Client: The target is a nuclease, with this sequence: MSKLERDFQKQLIKDIKTRIPEAIVKKNDPNYIQGIPDLSVDVGPYSYHLEVKKSAKAPYRPNQEYYLNHYNTNGGWARTIYPENKEEVLNEMEQTSRVRGKTFLP

The starting minibinder is: MTAEEFVKKTIKSGSFTNSTEIKGTVNITKEYMKAEGISKKEMLKIFKDVVKKNPELVKSKSKRKAVKNLLKELESLPD

Predicted starting complex, target first:
Amino acid sequence: MSKLERDFQKQLIKDIKTRIPEAIVKKNDPNYIQGIPDLSVDVGPYSYHLEVKKSAKAPYRPNQEYYLNHYNTNGGWARTIYPENKEEVLNEMEQTSRVRGKTFLP
Amino acid sequence: MTAEEFVKKTIKSGSFTNSTEIKGTVNITKEYMKAEGISKKEMLKIFKDVVKKNPELVKSKSKRKAVKNLLKELESLPD
Repeated sequence: MSKLERDFQKQLIKDIKTRIPEAIVKKNDPNYIQGIPDLSVDVGPYSYHLEVKKSAKAPYRPNQEYYLNHYNTNGGWARTIYPENKEEVLNEMEQTSRVRGKTFLP
Repeated sequence: MTAEEFVKKTIKSGSFTNSTEIKGTVNITKEYMKAEGISKKEMLKIFKDVVKKNPELVKSKSKRKAVKNLLKELESLPD
């Protein structure tokens, strides 16, 4: 992971905690499971999965698409996130956590 | 949040740019529909009405395509 990508991820984690203070952000080890999304964000009983890229142009590596597809097709939520779409992705993740919070809490 | 607010925010986020991401958004939309007691027919109507009232939300070609594909997936859901 490049310095630029590491710096983006560090700021991203801070932004997630600001928007969703109750979130638990976990860093996944891609060296242990190749292609696993870089971050998993737990809000209550639900997890949201983020593959961090330095730009929109960064290609998917082997298995990255597999895991993103797996989560999205099995009732979950996963996205690739980079500086250009960060706000859109975080907006949808936050909205999703609020929908699920309403369903879970009542 | 109201169904209109949910739909506006879903379109604004626009983070569903491919078929896999659209399925994730559909999952959440289904959860919203269940939580609010909203039928598929009603949900589709609300999406279409929001786009009609707020054409700026779908100004870009990519956003229009994304929303069109999302609606196609929602239409395919069982009743």

Consultant: All structures and binding effects discussed here are predicted by computation, and none is measured.

Client: Round 1 makes K9I/F16L in the binder. What happens?

Consultant: K9 is in the first helix and F16 in the loop after it. Neither has assignable contacts, because the starting design has no reliable placement on the target. Predicted binding is essentially unchanged. The variant cannot be placed reliably either, so the starting sequence remains the working design.

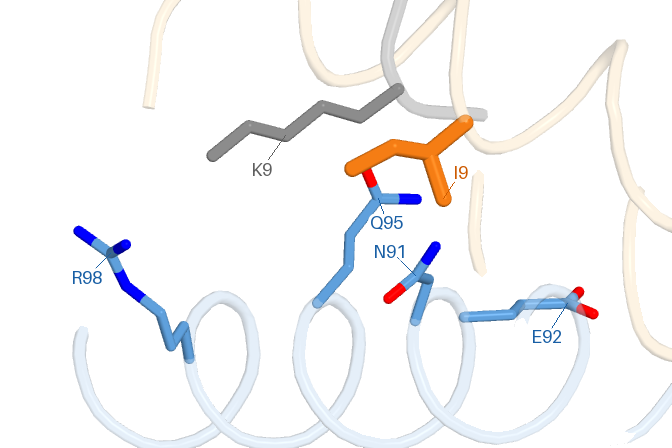
K9I is shown with the old side chain in gray, the new one in orange, and target residues N91, E92, Q95 and R98 in blue. Throughout, dashed lines are the polar contacts of just the one model drawn; the discussion ignores those that don't recur across predictions.

Client: What about K9I/T20Y in round 2?

Consultant: Binder T20 lies in the loop and, like K9, has no known partner. Predicted binding is greatly improved, and this becomes the working design. I9 rests against the target's helical N91, E92 and Q95. Y20 lies against target E65, L68 and N69, while its backbone hydrogen-bonds to target N72.

The aromatic ring plausibly supplies a broad packing surface that threonine lacks. Since K9I brings no gain alongside F16L, T20Y looks important, but it is not tested alone and both substitutions may be needed.

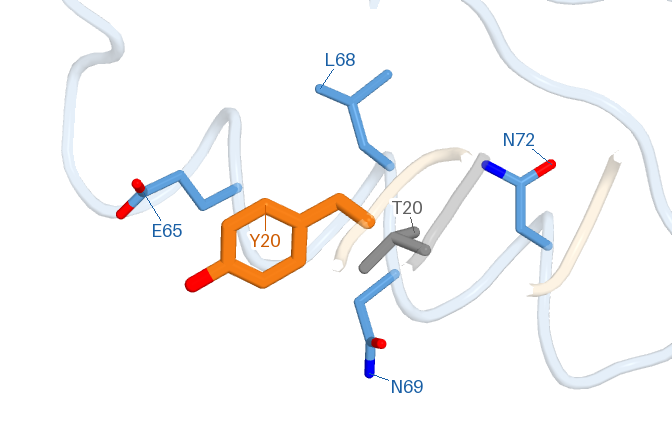
T20Y is shown with target E65, L68, N69 and N72.

Client: Round 3 brings T25E/I28M. How does that fare?

Consultant: Both sit in the binder's second helix, where T25 grazes target R79 and E92, and I28 packs against target W77 and T96. The pair is predicted to destabilize the complex severely, leaving no dependable pose. Glutamate might repel target E92, or the longer methionine might fit poorly, but their effects cannot be separated.

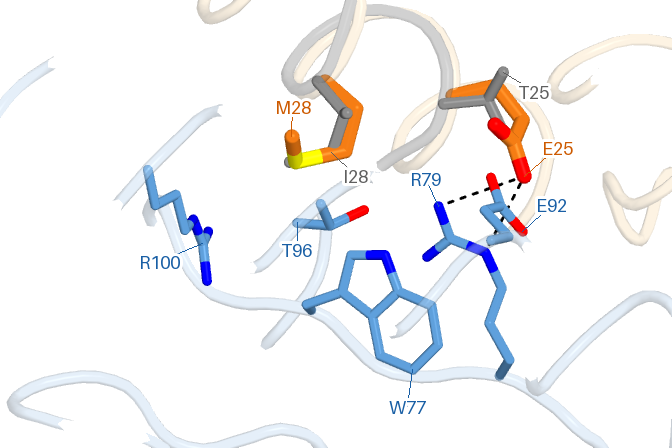
T25E/I28M appears with target W77, R79, E92, T96 and R100.

Client: And E21T/A35V in round 4?

Consultant: The binder's loop residue E21 lies against target R79 and hydrogen-bonds to both the backbone and side chain of target T80. A35, in the second helix, only brushes target V99 and T103. Predicted binding is reduced.

T21 keeps the R79 contact but loses the bonds to T80, while V35 meets target K102. Elsewhere, binder S13 loses its packing with target E88, and binder Y20 with target L68. Threonine is probably too short to replace glutamate, though A35V may share the blame.

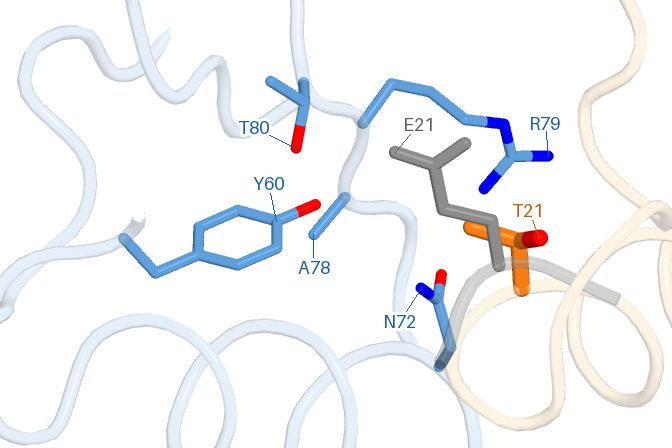
E21T is drawn with target Y60, N72, A78, R79 and T80.

Client: What does N18Y/E21N do in round 5?

Consultant: Both are binder loop positions: N18 lightly touches target Y60, and E21 engages target R79 and T80. Predicted binding is sharply reduced, and the binder's placement becomes uncertain. Asparagine lacks glutamate's reach and negative charge, which may matter beside an arginine. The bulky tyrosine could also disturb the loop.

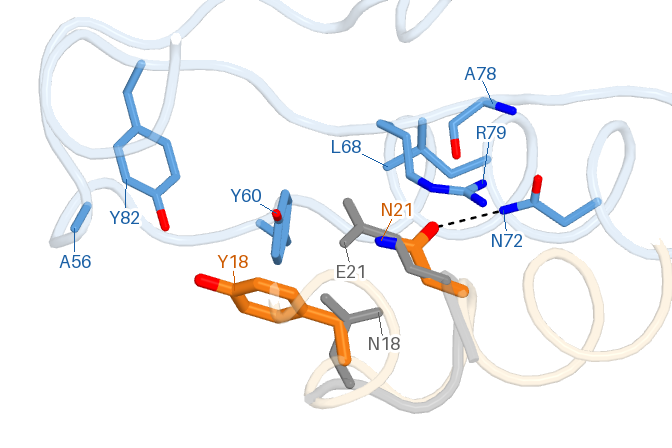
N18Y/E21N is shown among target residues including Y60, N72, R79 and Y82.

Client: Round 6 is K23R/E31Q. What is the prediction?

Consultant: In the binder's second helix, K23 leans on target T73, and E31 packs against target R100 and forms a salt bridge with it. These substitutions are predicted to destabilize the complex greatly, and no clear pose emerges. Glutamine has roughly glutamate's shape without its charge, so losing the salt bridge is a reasonable explanation, although K23R may contribute.

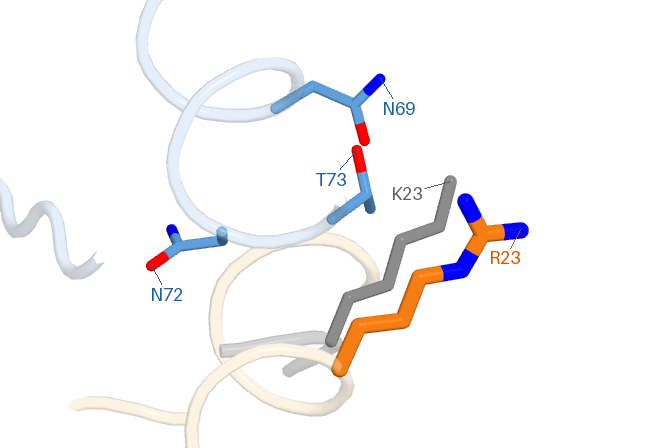
K23R appears beside target N69, N72 and T73.

Client: How about I9L/E21P in round 7?

Consultant: Binder I9 sits against target N91, E92 and Q95, while binder E21 bonds to target T80. Predicted binding is much reduced, with no trustworthy contacts to inspect. Proline restricts the backbone and has no side-chain group for hydrogen bonding, so it may undo the loop's attachment. Whether leucine alone would be tolerated remains open.

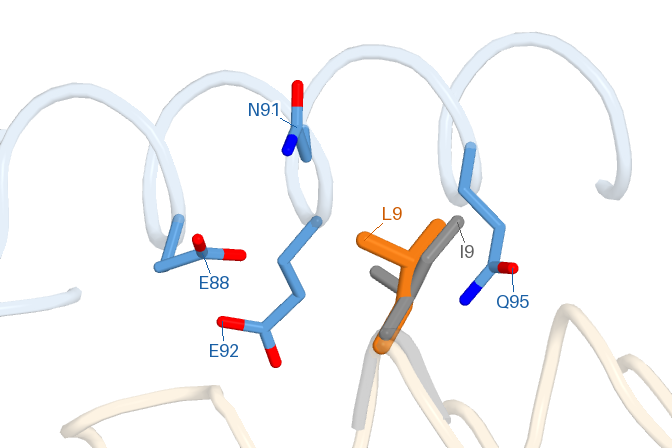
I9L is laid onto the earlier design's pose, with target E88, N91, E92 and Q95.

Client: Round 8 makes K23L/I28G. What follows?

Consultant: Binder K23 contacts target T73, and binder I28 contacts target W77 and T96. A large destabilization of the complex is predicted, and the binder has no settled position. Glycine removes the side chain facing W77 and tends to weaken helices, while leucine removes lysine's charge. Either could be costly.

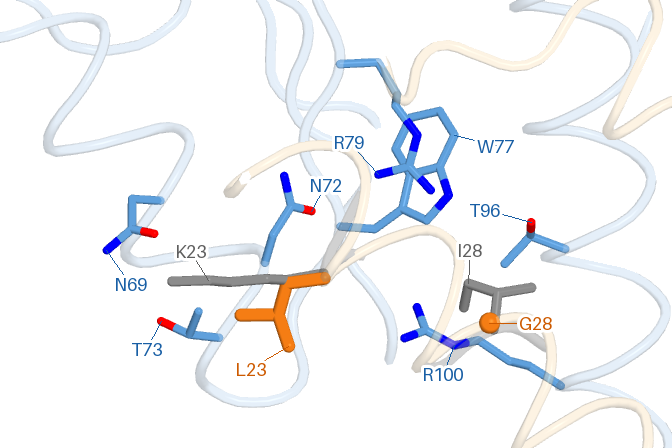
K23L/I28G is overlaid on the earlier design's pose, with target residues including T73, W77 and T96.

Client: What comes of E21M/E31Y in round 9?

Consultant: This replaces the binder glutamates that face target R79 and T80 at one site and target R100 at another. Predicted binding is greatly reduced.

M21 still rests on R79 but makes no bonds to T80. Y31 gives up the salt bridge, packing against target T103 and F104 and making a backbone hydrogen bond to T103. Binder T10 gains a hydrogen bond to target Q95, while binder I28 loses target W77. The new contacts apparently cannot compensate for the lost polar pairings.

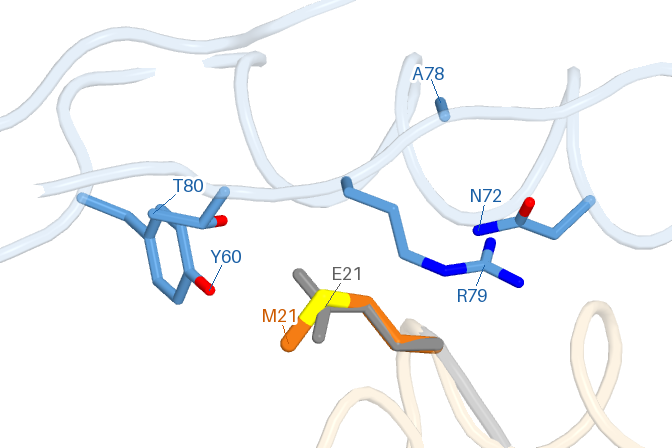
E21M is shown with target Y60, N72, A78, R79 and T80.

Client: And round 10, with F6S/Y20H?

Consultant: F6, in the binder's first helix, lies on target Q95, and binder Y20 covers target E65, L68 and N69. The pair is predicted to destabilize the complex strongly, and the pose becomes unreliable. Both replacements are smaller, so lost packing surface is a likely cause, at either site or both.

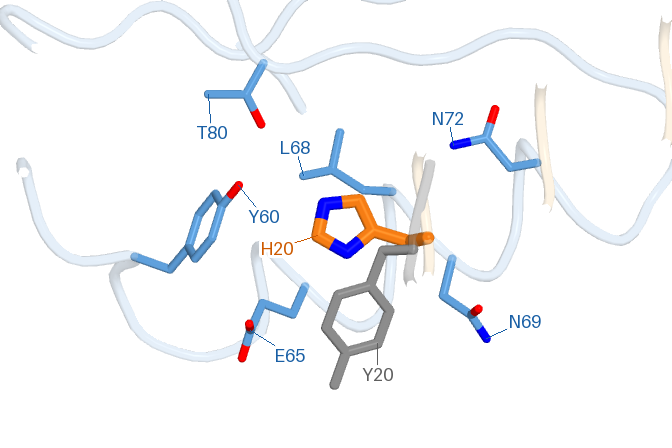
Y20H is drawn among target residues including E65, L68, N69 and N72.

Client: Round 11 tries F6L/S15L. How does it compare?

Consultant: Binder F6 touches target Q95. In the binder's loop, S15 nestles against target R79 and hydrogen-bonds to it and to target E92. Predicted binding is reduced by a wide margin, with no convincing placement. Leucine cannot reproduce serine's hydroxyl bonds between those charged residues, which may explain the loss, though the ring at position 6 is also gone.

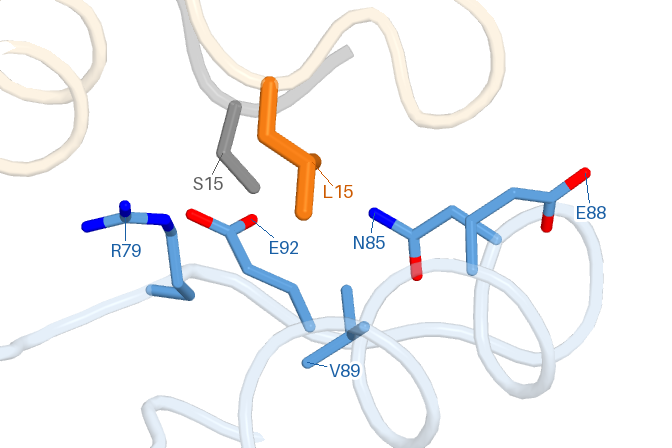
S15L appears with target R79, N85, E88, V89 and E92.

Client: What about E5R/S13L in round 12?

Consultant: Both belong to the binder's first helix. E5 skims target Q95, while S13 sits against target E88 and E92 and hydrogen-bonds to the latter. Predicted binding is heavily reduced, and the new contacts cannot be assigned. Leucine would put nonpolar bulk where a hydroxyl meets an acidic patch. The charge reversal at position 5 could matter too.

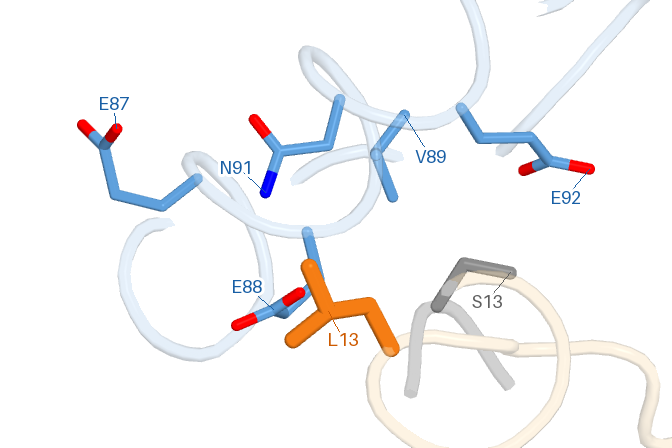
S13L is placed on the earlier design's pose, near target residues including E88, N91 and E92.

Client: Round 13 changes the same positions with E5S/S13V. What happens there?

Consultant: Again, binder E5 has only a glancing contact with target Q95, and binder S13 bonds to target E92. This pair is also predicted to destabilize the complex greatly, leaving the pose unresolved. Valine is smaller than leucine but likewise lacks a hydroxyl, so both rounds fit a need for that bond. Both also remove E5, which keeps the inference tentative.

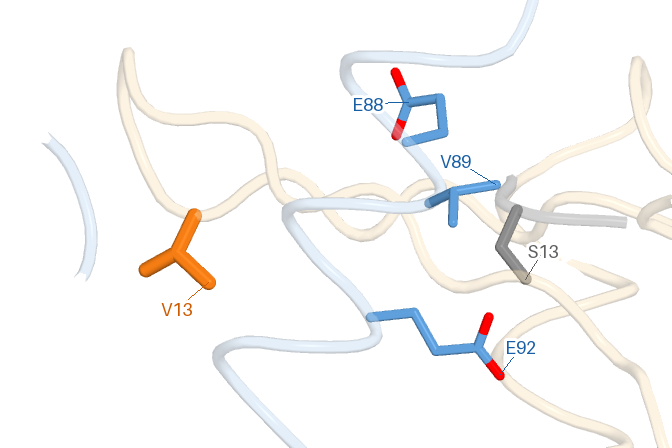
S13V is laid onto the earlier design's pose beside target E88, V89 and E92.

Client: How does S15K/E21H fare in round 14?

Consultant: These binder loop residues both touch target R79, with S15 also bonding to target E92 and E21 to target T80. Predicted binding is steeply reduced, and no reliable arrangement appears. Adding a positive lysine near R79 while removing a negative glutamate probably makes the loop a poor electrostatic match.

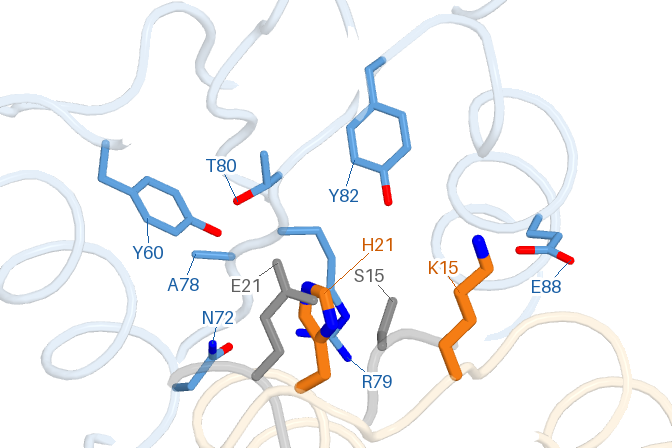
S15K/E21H is shown with target residues including R79, T80 and E88.

Client: Round 15 is S15A/Y32R. What is expected?

Consultant: Binder S15 links target R79 and E92, and Y32 in the second helix rests on target V99. The complex is predicted to be much less stable, with no well-defined pose. Alanine is unlikely to crowd its neighbors, so the missing hydroxyl is an explanation that fits all the replacements of S15. However, R32 might also be repelled by target R100 or K102.

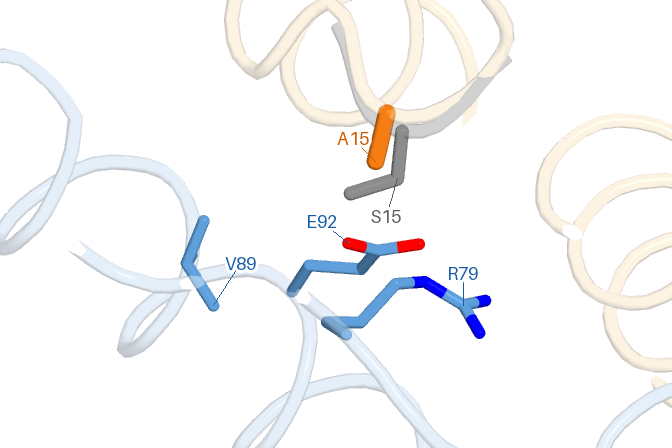
S15A is overlaid on the earlier design's pose with target R79, V89 and E92.

Client: And I11L/I28N in round 16?

Consultant: I11, in the binder's first helix, has no persistent target contact, while binder I28 packs against target W77 and T96. Predicted binding is improved, and this becomes the working design.

N28 hydrogen-bonds to target W77, E92 and T96, whereas L11 still has no steady partner. Binder N18 gains a hydrogen bond to target Y60, and binder N27 loses one to the backbone of target N72. The amide seems to satisfy polar groups that isoleucine, methionine and glycine cannot, although an indirect contribution from I11L remains possible.

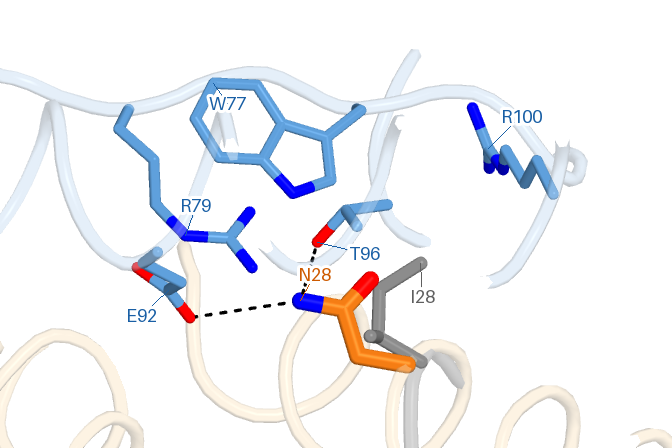
I28N is drawn with target W77, R79, E92, T96 and R100.

Client: Which design is best overall?

Consultant: The one carrying K9I/I11L/T20Y/I28N, which has a confidently modelled interface and greatly improved predicted binding relative to the start: MTAEEFVKITLKSGSFTNSYEIKGTVNNTKEYMKAEGISKKEMLKIFKDVVKKNPELVKSKSKRKAVKNLLKELESLPD

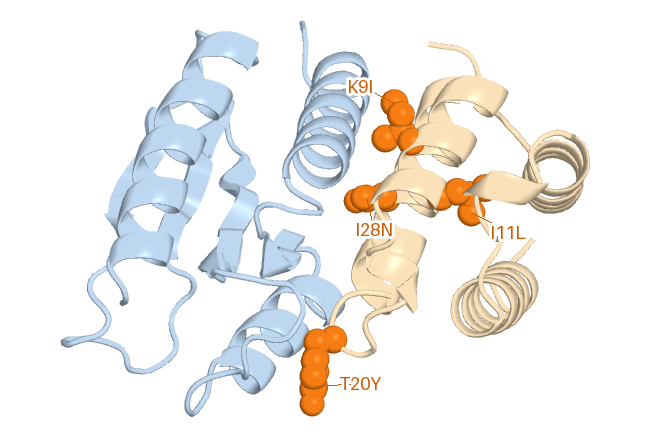
The whole final complex is shown with the target in pale blue, the binder in pale orange, and side chains that differ from the start as orange spheres.

Client: What does this target want from a binder?

Consultant: The predictions favor a polar center flanked by packing contacts. In the center, they favor small hydroxyl side chains at binder positions 13 and 15 for target E92, with S15 also reaching target R79. They also favor glutamate at 21 for target R79 and T80, and asparagine at 28 for target W77, E92 and T96.

Around these, the favored binder has hydrophobic F6 and I9 against the target helix bearing Q95, and aromatic Y20 against target E65. Its acidic E31 and E36 form salt bridges with target R100 and K102, respectively.

The predictions argue against removing the serine hydroxyls, neutralizing binder E21 or E31, or shrinking the aromatic residues at 6 and 20. Because the substitutions come in pairs, each single-position preference remains an inference.